Side-chain edits to a minibinder designed against HapK

The starting design is a helical minibinder of 90 residues that rests against the bacterial REDY-like protein HapK, mainly through its second helix, its third helix and the loop between them. All structures and binding effects described here come from computation, and none has been measured.

Target sequence: MQRVFVMYKLKPGVSMDDYRKWSQEVDQKITPHQPGVKSFKVFEIKGAEKGTPPYQIVEDIEVESWEAWQKVVDGEGMKKVITEWNNYGDADTLIAVYGDQIEPI

Starting design: MAEELRREAERLERRADRLAKKAGLSYQYVIIRGAGRSPNVSEAELRRYAERQERLARENPDPENPYARRYYETMAAYFYTILAIRAAER

In silico complex, binder last:
């Protein structure tokens, strides 16, 4: 079981309200149910300790593996989500990292 | 002419997919390919993406990986082909 964090900004001129509605009505209705996805949480970043936050959205994704997540995003079940995400998200800003939980005792 | 451009875009997608896998860039490829497939991504944005890919190809940030530069070159060609399709269909 691995965790993936995907972070990005919205395109200039895209309202957070429009993105939030799409996230709730489309992305979060589809992505959590894809093969190997255990949880999918989306966070609106409200601020940073200093200056402007480097990202506006953080996705917290629990998956079987990074490879499984790559297959999910390339899969038929995600075609609508990936296409429509590009109406809102700025692909040039997107960062994805993944890793294993350092387990608590 | 638009039909030929669509066939070229499909060839470029297949080439980009192969190069991305070899370069370790498959995730970013799948995401940004969605911009080329979306009718709602503006021509200005497609041009910005194409120009960024050209810049990455010139900068060649991983010179020991022979696939990364070729991937970026292929992605630039892909976005310019999408722009040409848009122009032909206007």
């Amino acid at each position: 079981m691995q965790r993936v964090f995907v972070m990005y900004k919205l395109k200039p001129g895209v309202s957070m309200d429009d993105y939030r509605k799409w996230s709730q009505e489309v992305d979060q209705k589809i992505t959590p149910h894809q093969p190997g996805v255990k949880s999918f949480k989306v966070f609106e970043i409200k601020g940073a300790e200093k200056g402007t936050p480097p990202y506006q959205i953080v996705e917290d994704i629990e998956v079987e593996s990074w490879e499984a997540w790559q297959k999910v995003v390339d899969g038929e079940g995600m075609k609508k989500v990936i296409t429509e995400w590009n109406n809102y998200g700025d692909a040039d800003t997107l960062i994805a990292v993944y890793g294993d939980q350092i387990e608590p005792i | 002419m638009a039909e030929e451009l669509r066939r070229e875009a499909e060839r470029l997608e297949r080439r980009a997919d192969r190069l991305a896998k070899k370069a370790g860039l498959s995730y970013q490829y799948v995401i940004i390919r969605g911009a080329g497939r979306s009718p709602n991504v503006s021509e200005a944005e497609l041009r910005r993406y194409a120009e960024r890919q050209e810049r990455l190809a010139r900068e060649n940030p991983d010179p020991e990986n022979p696939y990364a530069r070729r991937y970026y070159e292929t992605m630039a060609a892909y976005f310019y082909t999408i722009l040409a399709i848009r122009a032909a269909e206007r």

On the binder's second helix, Tyr27 sits among target Trp66, Trp69, Gln70, Val73, Leu94 and Ala96, and hydrogen bonds to that Trp69. Further along the binder, Ile31 meets target Trp85 and Asn86, and Arg33 forms a salt bridge with target Asp74. The loop lies over target Asn86 and Asn87. The third helix pairs Glu45 with target Lys11, while Arg48 and Arg52 face the acidic patch of target Asp90 and Asp92. Below, residues belong to the binder unless marked as the target's.

1. Editing Val30 to Ile and Ser38 to Asn is predicted to strengthen binding. Ile30 lies against target Val73 and Asp74, as valine does. Asn38 keeps the hydrogen bond to target Asn87 and also reaches target Thr83, touching it and bonding to its backbone. This longer polar reach may explain the gain, although the edits are not tested separately. Both are carried forward.

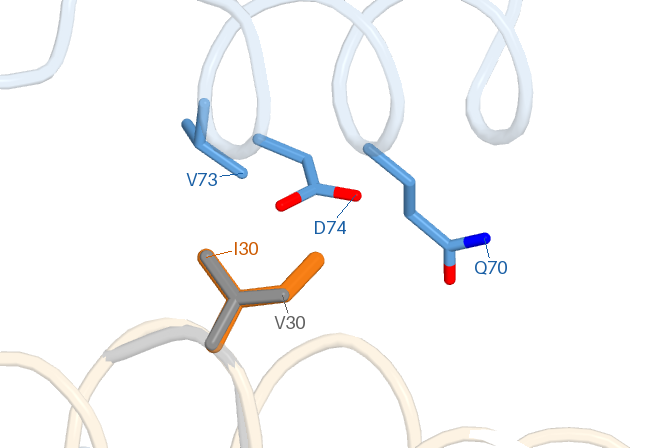
Val30 to Ile beside target Gln70, Val73 and Asp74, with the old side chain in gray, the new one in orange and target residues in blue. These views use one predicted model apiece and draw its polar contacts as dashes; a bond that most other predictions lack is treated as absent in the text.

2. With Ile30 to Arg and Ile82 to Tyr, predicted affinity decreases sharply from that of the best design so far. Arg30 gains a salt bridge to target Asp74, but Tyr27 loses contact with target Gln70. Position 82, on the fourth helix, has no lasting target contact in either form. A charge beside the nonpolar target Val73 may be costly, or the tyrosine may disturb the binder's fold. Neither edit is kept.

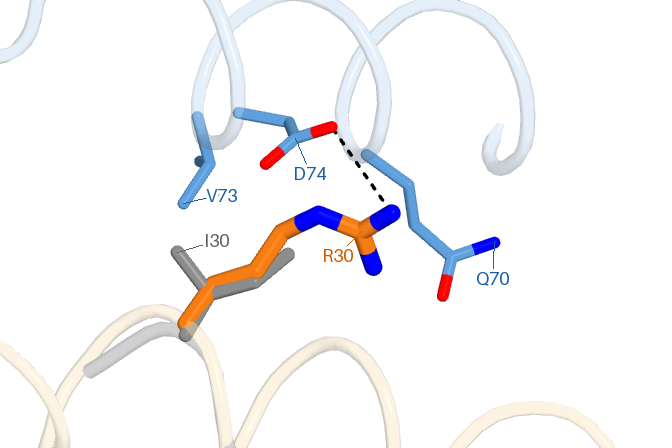
Ile30 to Arg, with target Gln70, Val73 and Asp74.

3. The variant combining Asn40 to Pro and Arg52 to Ser is predicted to weaken binding greatly. Loop position 40 only grazes target Asn87 before and after. Ser52 replaces the arginine's packing and salt bridge at target Asp92 with a hydrogen bond. The lost charge pairing is a plausible cause, though proline may also strain the loop, and both edits are dropped.

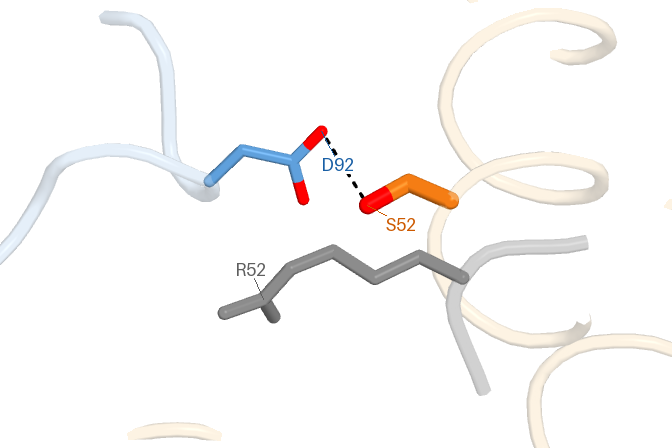
Arg52 to Ser opposite target Asp92.

4. Changing Ile32 to Val and Asn40 to Thr decreases predicted affinity. Both positions are marginal to the interface: Val32 still brushes target Ala91 but no longer target Asp92, and Thr40 stays at the edge of target Asn87. Tyr27 also loses target Gln70. These small shifts do not clearly explain the result, and the variant is set aside.

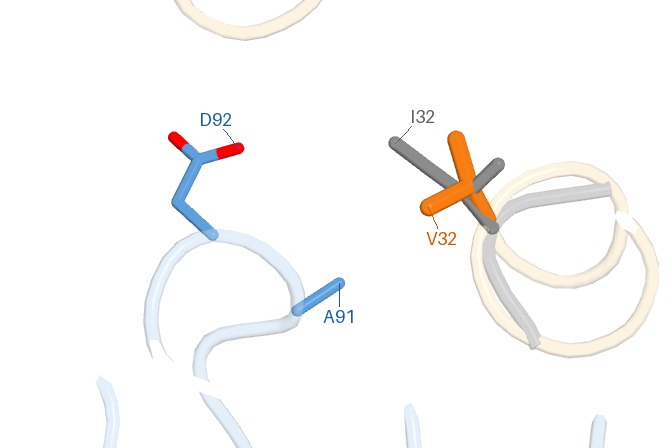
Ile32 to Val near target Ala91 and Asp92.

5. Together, Glu45 to Arg and Arg52 to Met are predicted to weaken binding. Arg45 still touches target Lys11 but now pairs with target Asp90, which loses its salt bridge to Arg48. Met52 rests on target Asp92 without complementing its charge. The third helix thus appears to give up more charge pairing than it gains, and neither edit is retained.

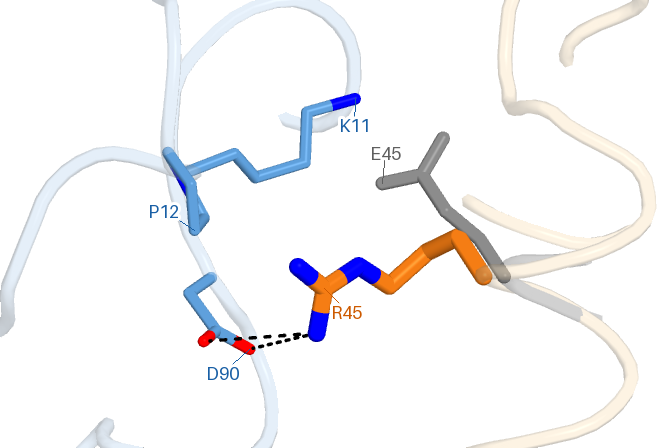
Glu45 to Arg among target Lys11, Pro12 and Asp90.

6. For Tyr27 to Arg with Arg52 to Glu, predicted affinity decreases steeply. The variant cannot be placed reliably on the target, so its contacts are unknown. On chemical grounds, one edit would bring charge into a largely hydrophobic site, and the other would set an acid against target Asp92. Both are discarded.

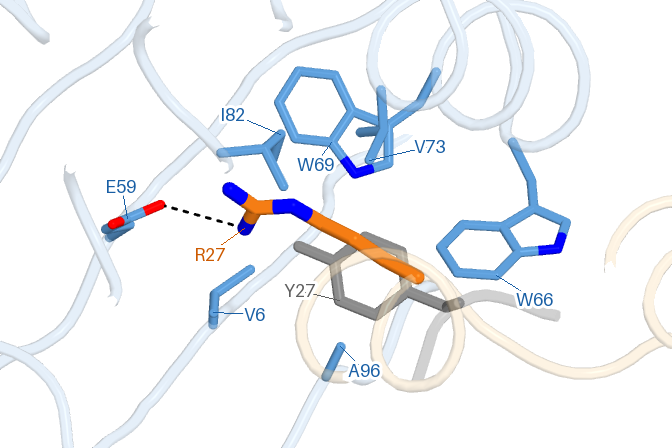
Tyr27 to Arg, with target residues including Trp66, Trp69, Val73 and Ala96.

7. Editing Tyr49 to His and Ala87 to Glu leaves predicted affinity about the same. His49 exchanges the tyrosine's packing against target Ala91 and Asp92 for a hydrogen bond to the latter, perhaps an even trade. Position 87 makes no persistent target contact. Tyr27 loses target Gln70 here too, suggesting that this contact is dispensable. The best design so far is unchanged.

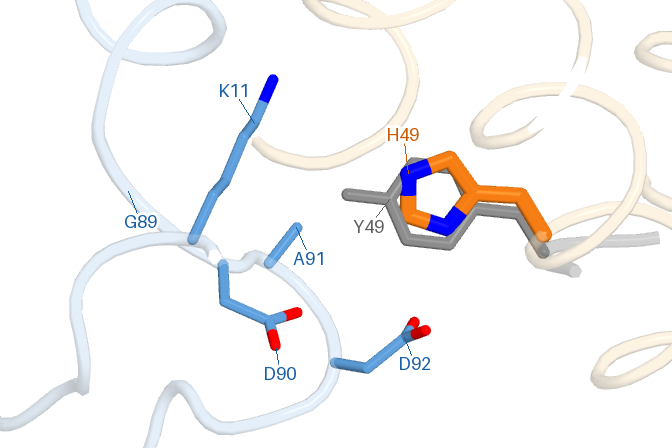
Tyr49 to His beside target Lys11 and the target stretch from Gly89 to Asp92.

8. The pairing of Tyr27 to Ser with Gly34 to Glu is predicted to weaken binding severely. Serine only skims the site that the aromatic ring fills, and the hydrogen bond to target Trp69 disappears. Glu34 gains contact with target Ile82, but Arg33 loses its salt bridge, and Ala35 and Asn38 lose packing. Emptying the hydrophobic site probably contributes, although Glu34 may share responsibility. Neither edit is kept.

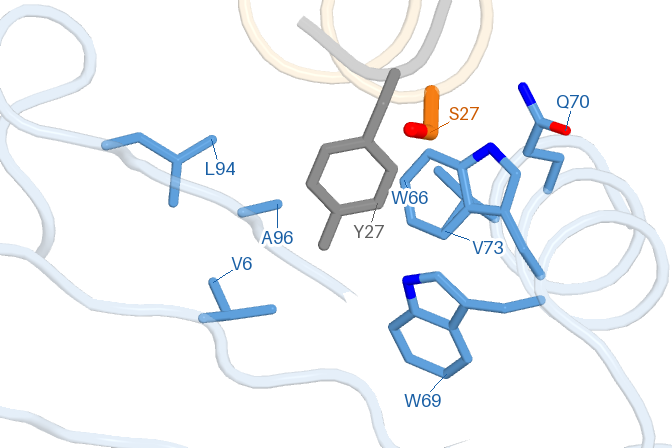
Tyr27 to Ser amid target Val6, Trp66, Trp69, Gln70, Val73, Leu94 and Ala96.

9. Changing Ile30 to Tyr and Asn38 to Ile brings a large decrease in predicted affinity. Tyr30 extends to target Gln70. Ile38 lies against target Thr83, Asn86 and Asn87 but cannot make the asparagine's hydrogen bonds. Nearby, Asn40 gains a bond to target Asn87 and Ala35 loses target Asn86. Covering polar groups with hydrocarbon may be unfavorable, as may bulk at position 30, and the variant is dropped.

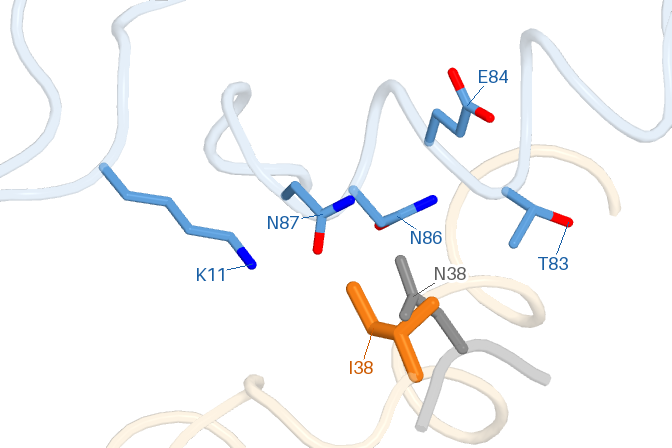
Asn38 to Ile, with target Lys11, Thr83, Glu84, Asn86 and Asn87.

10. The edits Tyr27 to Gln and Ala35 to Ser are predicted to weaken binding greatly. Gln27 preserves the hydrogen bond to target Trp69 but packs only against target Trp66. Ser35 turns a packing contact with target Asn86 into a hydrogen bond. Polar bonds seem a poor substitute for nonpolar surface at one or both sites, and both edits are left behind.

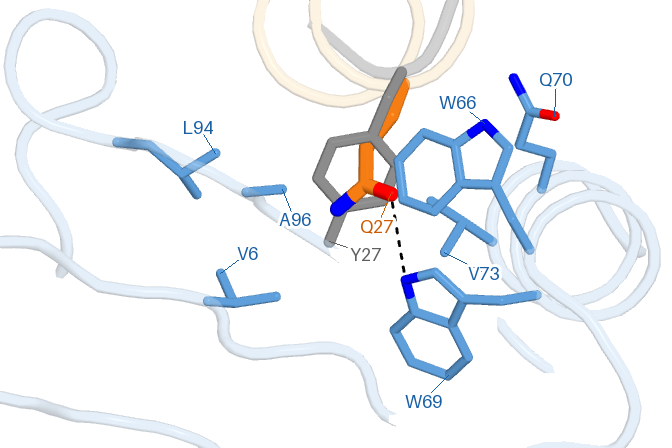
Tyr27 to Gln, with target residues including Trp66, Trp69, Val73 and Leu94.

11. With Lys21 to Arg and Ile32 to Phe, predicted affinity increases. Phe32 settles against target Ala91, which isoleucine only brushes, and neighboring Ile31 now reaches the same residue. Position 21, on the first helix, shows no stable target contact in this variant. Fuller hydrophobic packing is a reasonable explanation, though neither edit is isolated. Both join the best design so far.

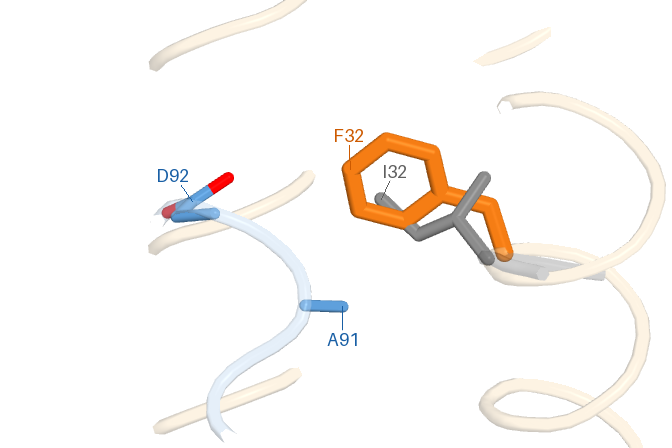
Ile32 to Phe near target Ala91 and Asp92.

12. Editing Ile30 to Leu and Phe32 to Asn decreases predicted affinity sharply. Leu30 keeps the same target neighbors, whereas Asn32 scarcely reaches target Ala91. The backbone hydrogen bond between Ile31 and target Asn86 is lost, as is the salt bridge from Arg52 to target Asp92. The changes appear to loosen both helices on the target and are not kept.

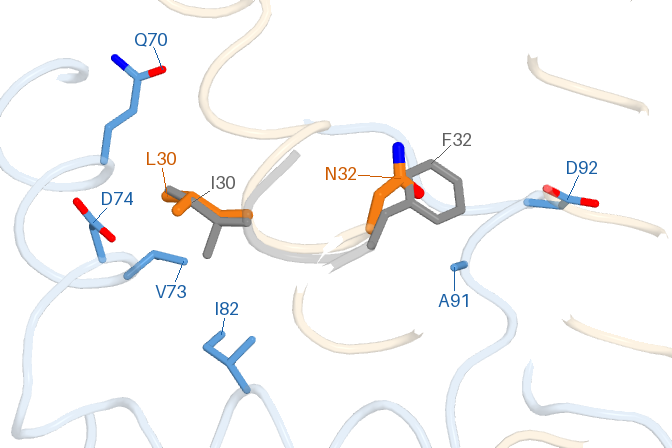
Ile30 to Leu and Phe32 to Asn, with target residues including Val73, Asp74, Ala91 and Asp92.

13. A variant with Ser26 to Ala and Arg48 to Pro is predicted to bind about as well as the best design so far. Position 26 remains at the fringe of target Gln70. Pro48 gives up salt bridges to target Asp90 and Asp92, while Phe32 gains contact with the latter. Those bridges may be worth little, as is common for charges exposed to water, or their loss may be offset. The edits are not adopted.

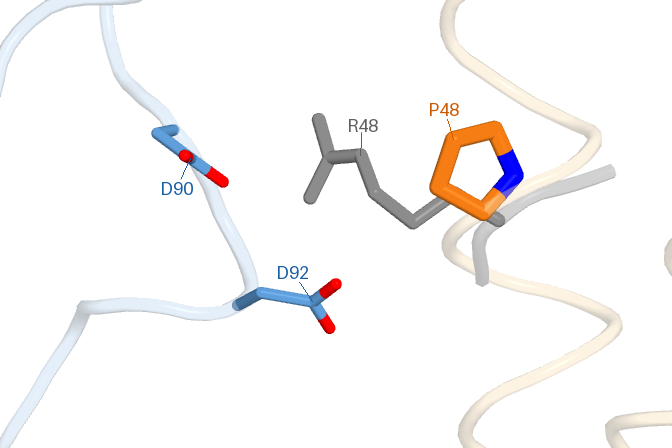
Arg48 to Pro opposite target Asp90 and Asp92.

14. Changing Asn38 to His and Val41 to Gln is predicted to weaken binding. His38 retains both hydrogen bonds and adds contact with target Asn86, but Gln41 loses the valine's close fit against that residue. Ile31 also loses its backbone bond there, while Arg52 gains a bond to the backbone of target Asp92. The larger loop residues may sit less well around target Asn86, and neither is retained.

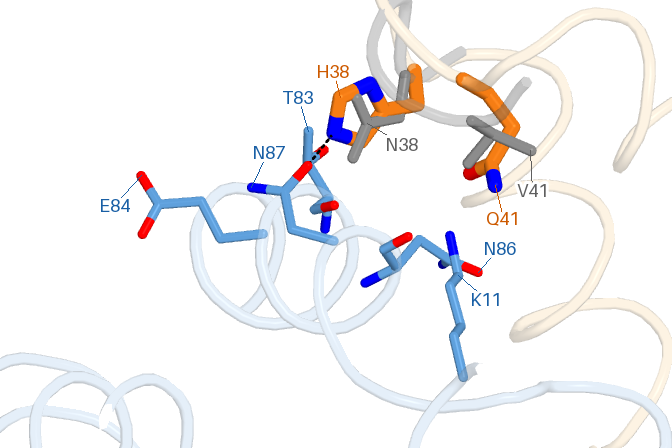
Asn38 to His and Val41 to Gln beside target Lys11, Thr83, Glu84, Asn86 and Asn87.

15. After Ile30 to Val and Tyr49 to Phe, predicted affinity is essentially unchanged. Val30 still meets target Val73 and Asp74. Phe49 keeps the ring's packing but lacks the hydrogen bond that tyrosine makes to the backbone of target Ala91. Unless the effects cancel, that hydroxyl is dispensable and either β-branched residue serves at position 30. The best design so far stands.

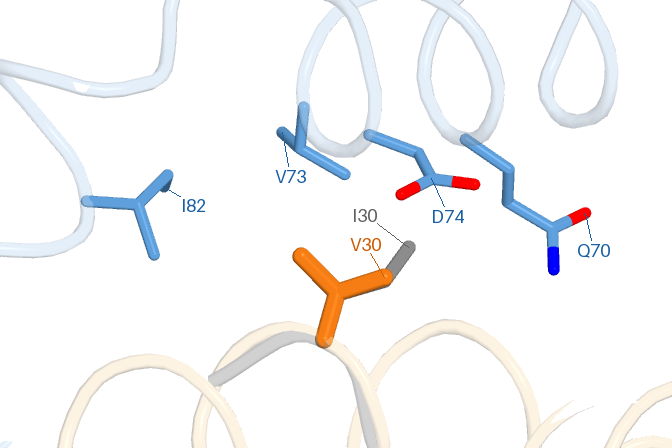
Ile30 to Val, with target Gln70, Val73, Asp74 and Ile82.

16. Combining Ile30 to Leu with Asn38 to Thr decreases predicted affinity. Leu30 keeps its packing partners, and Thr38 still bonds to the backbone of target Thr83 but no longer to target Asn87. As in the other Leu30 variant, Ile31 loses its backbone bond to target Asn86. Either the leucine's shape or the threonine's shorter reach could be responsible, and both are dropped.

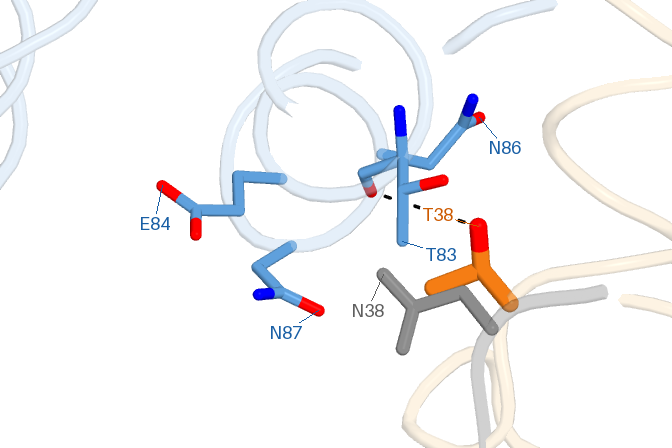
Asn38 to Thr near target Thr83, Glu84, Asn86 and Asn87.

17. The edits Gly34 to Gln and Arg37 to Lys have no appreciable effect on predicted binding. Gln34 adds packing against target Ile82 and a hydrogen bond to target Thr83, and Lys37 avoids the arginine's close approach to the like-charged target Lys79. Ile31 trades target Ala91 for target Ile82. The contacts do not explain why these apparent gains yield nothing, and the variant is not carried forward.

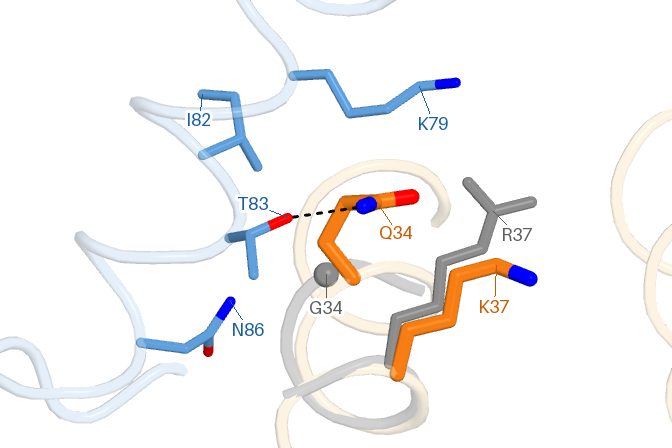
Gly34 to Gln and Arg37 to Lys, with target Lys79, Ile82, Thr83 and Asn86.

18. Editing Arg33 to Lys and Ala35 to Ser is predicted to weaken binding severely. Lysine keeps the positive charge but loses the salt bridge to target Asp74, perhaps for want of arginine's reach. Ser35 hydrogen bonds to target Asn86, while Ile31 loses its backbone bond to that residue. Both Ser35 variants fare poorly, though each carries another plausible cause. Neither edit is kept.

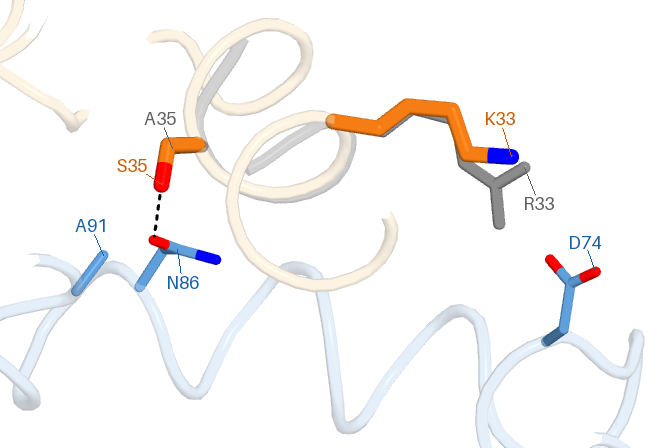
Ala35 to Ser and Arg33 to Lys beside target Asp74, Asn86 and Ala91.

19. With Tyr29 to Phe and Glu45 to Asp, predicted affinity increases. Asp45 keeps the packing and salt bridge with target Lys11, and position 29 has no lasting target contact in either form, so the contacts leave the gain unexplained. A shorter acid may pay less to hold its position, or Phe29 may act within the binder. Both edits are carried forward.

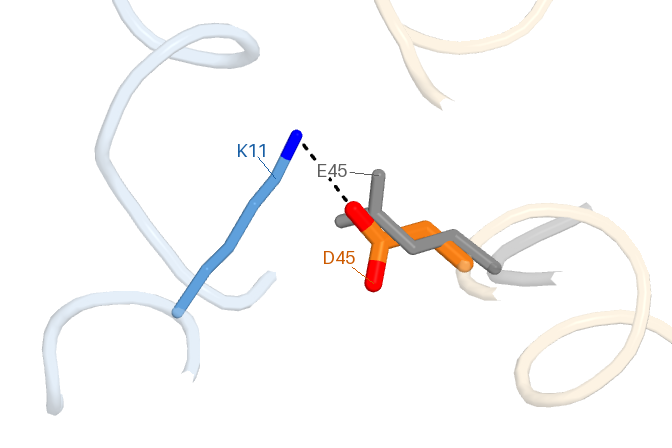
Glu45 to Asp opposite target Lys11.

Variant 19 is the best design overall, with a confidently modelled interface and a predicted affinity far above that of the start. It carries Lys21 to Arg, Tyr29 to Phe, Val30 to Ile, Ile32 to Phe, Ser38 to Asn and Glu45 to Asp. In this complex, Arg21 joins Arg33 in forming a salt bridge with target Asp74.

Final design: MAEELRREAERLERRADRLARKAGLSYQFIIFRGAGRNPNVSEADLRRYAERQERLARENPDPENPYARRYYETMAAYFYTILAIRAAER

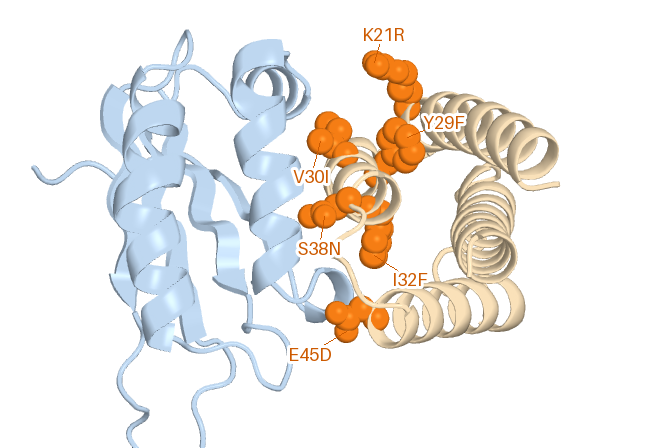
The whole final complex, with the target in pale blue, the binder in pale orange and the side chains that differ from the start as orange spheres.

Because every variant carries two edits, the preferences at single positions remain inferences. The predictions favor a hydrophobic second helix: tyrosine at 27 against target Trp66 and Trp69, isoleucine or valine at 30 against target Val73, and phenylalanine at 32 against target Ala91. Ile31 is never edited, but each variant seen to lose its backbone bond to target Asn86 has lower predicted affinity. Around that target residue, the favored arrangement is compact, nonpolar Ala35 and Val41, with Asn38 bonding to both target Thr83 and target Asn87.

Among the charged positions, the predictions favor arginine at 33 and 52, facing target Asp74 and Asp92 respectively, and an acid at 45, facing target Lys11. Positions 48 and 49 appear more tolerant. The changes to avoid, on the same evidence, are small or polar non-aromatic replacements for Tyr27, arginine, tyrosine or leucine at 30, smaller side chains at 32, and edits that give up the hydrogen bonds of Asn38 or the charge pairs at 33, 45 and 52.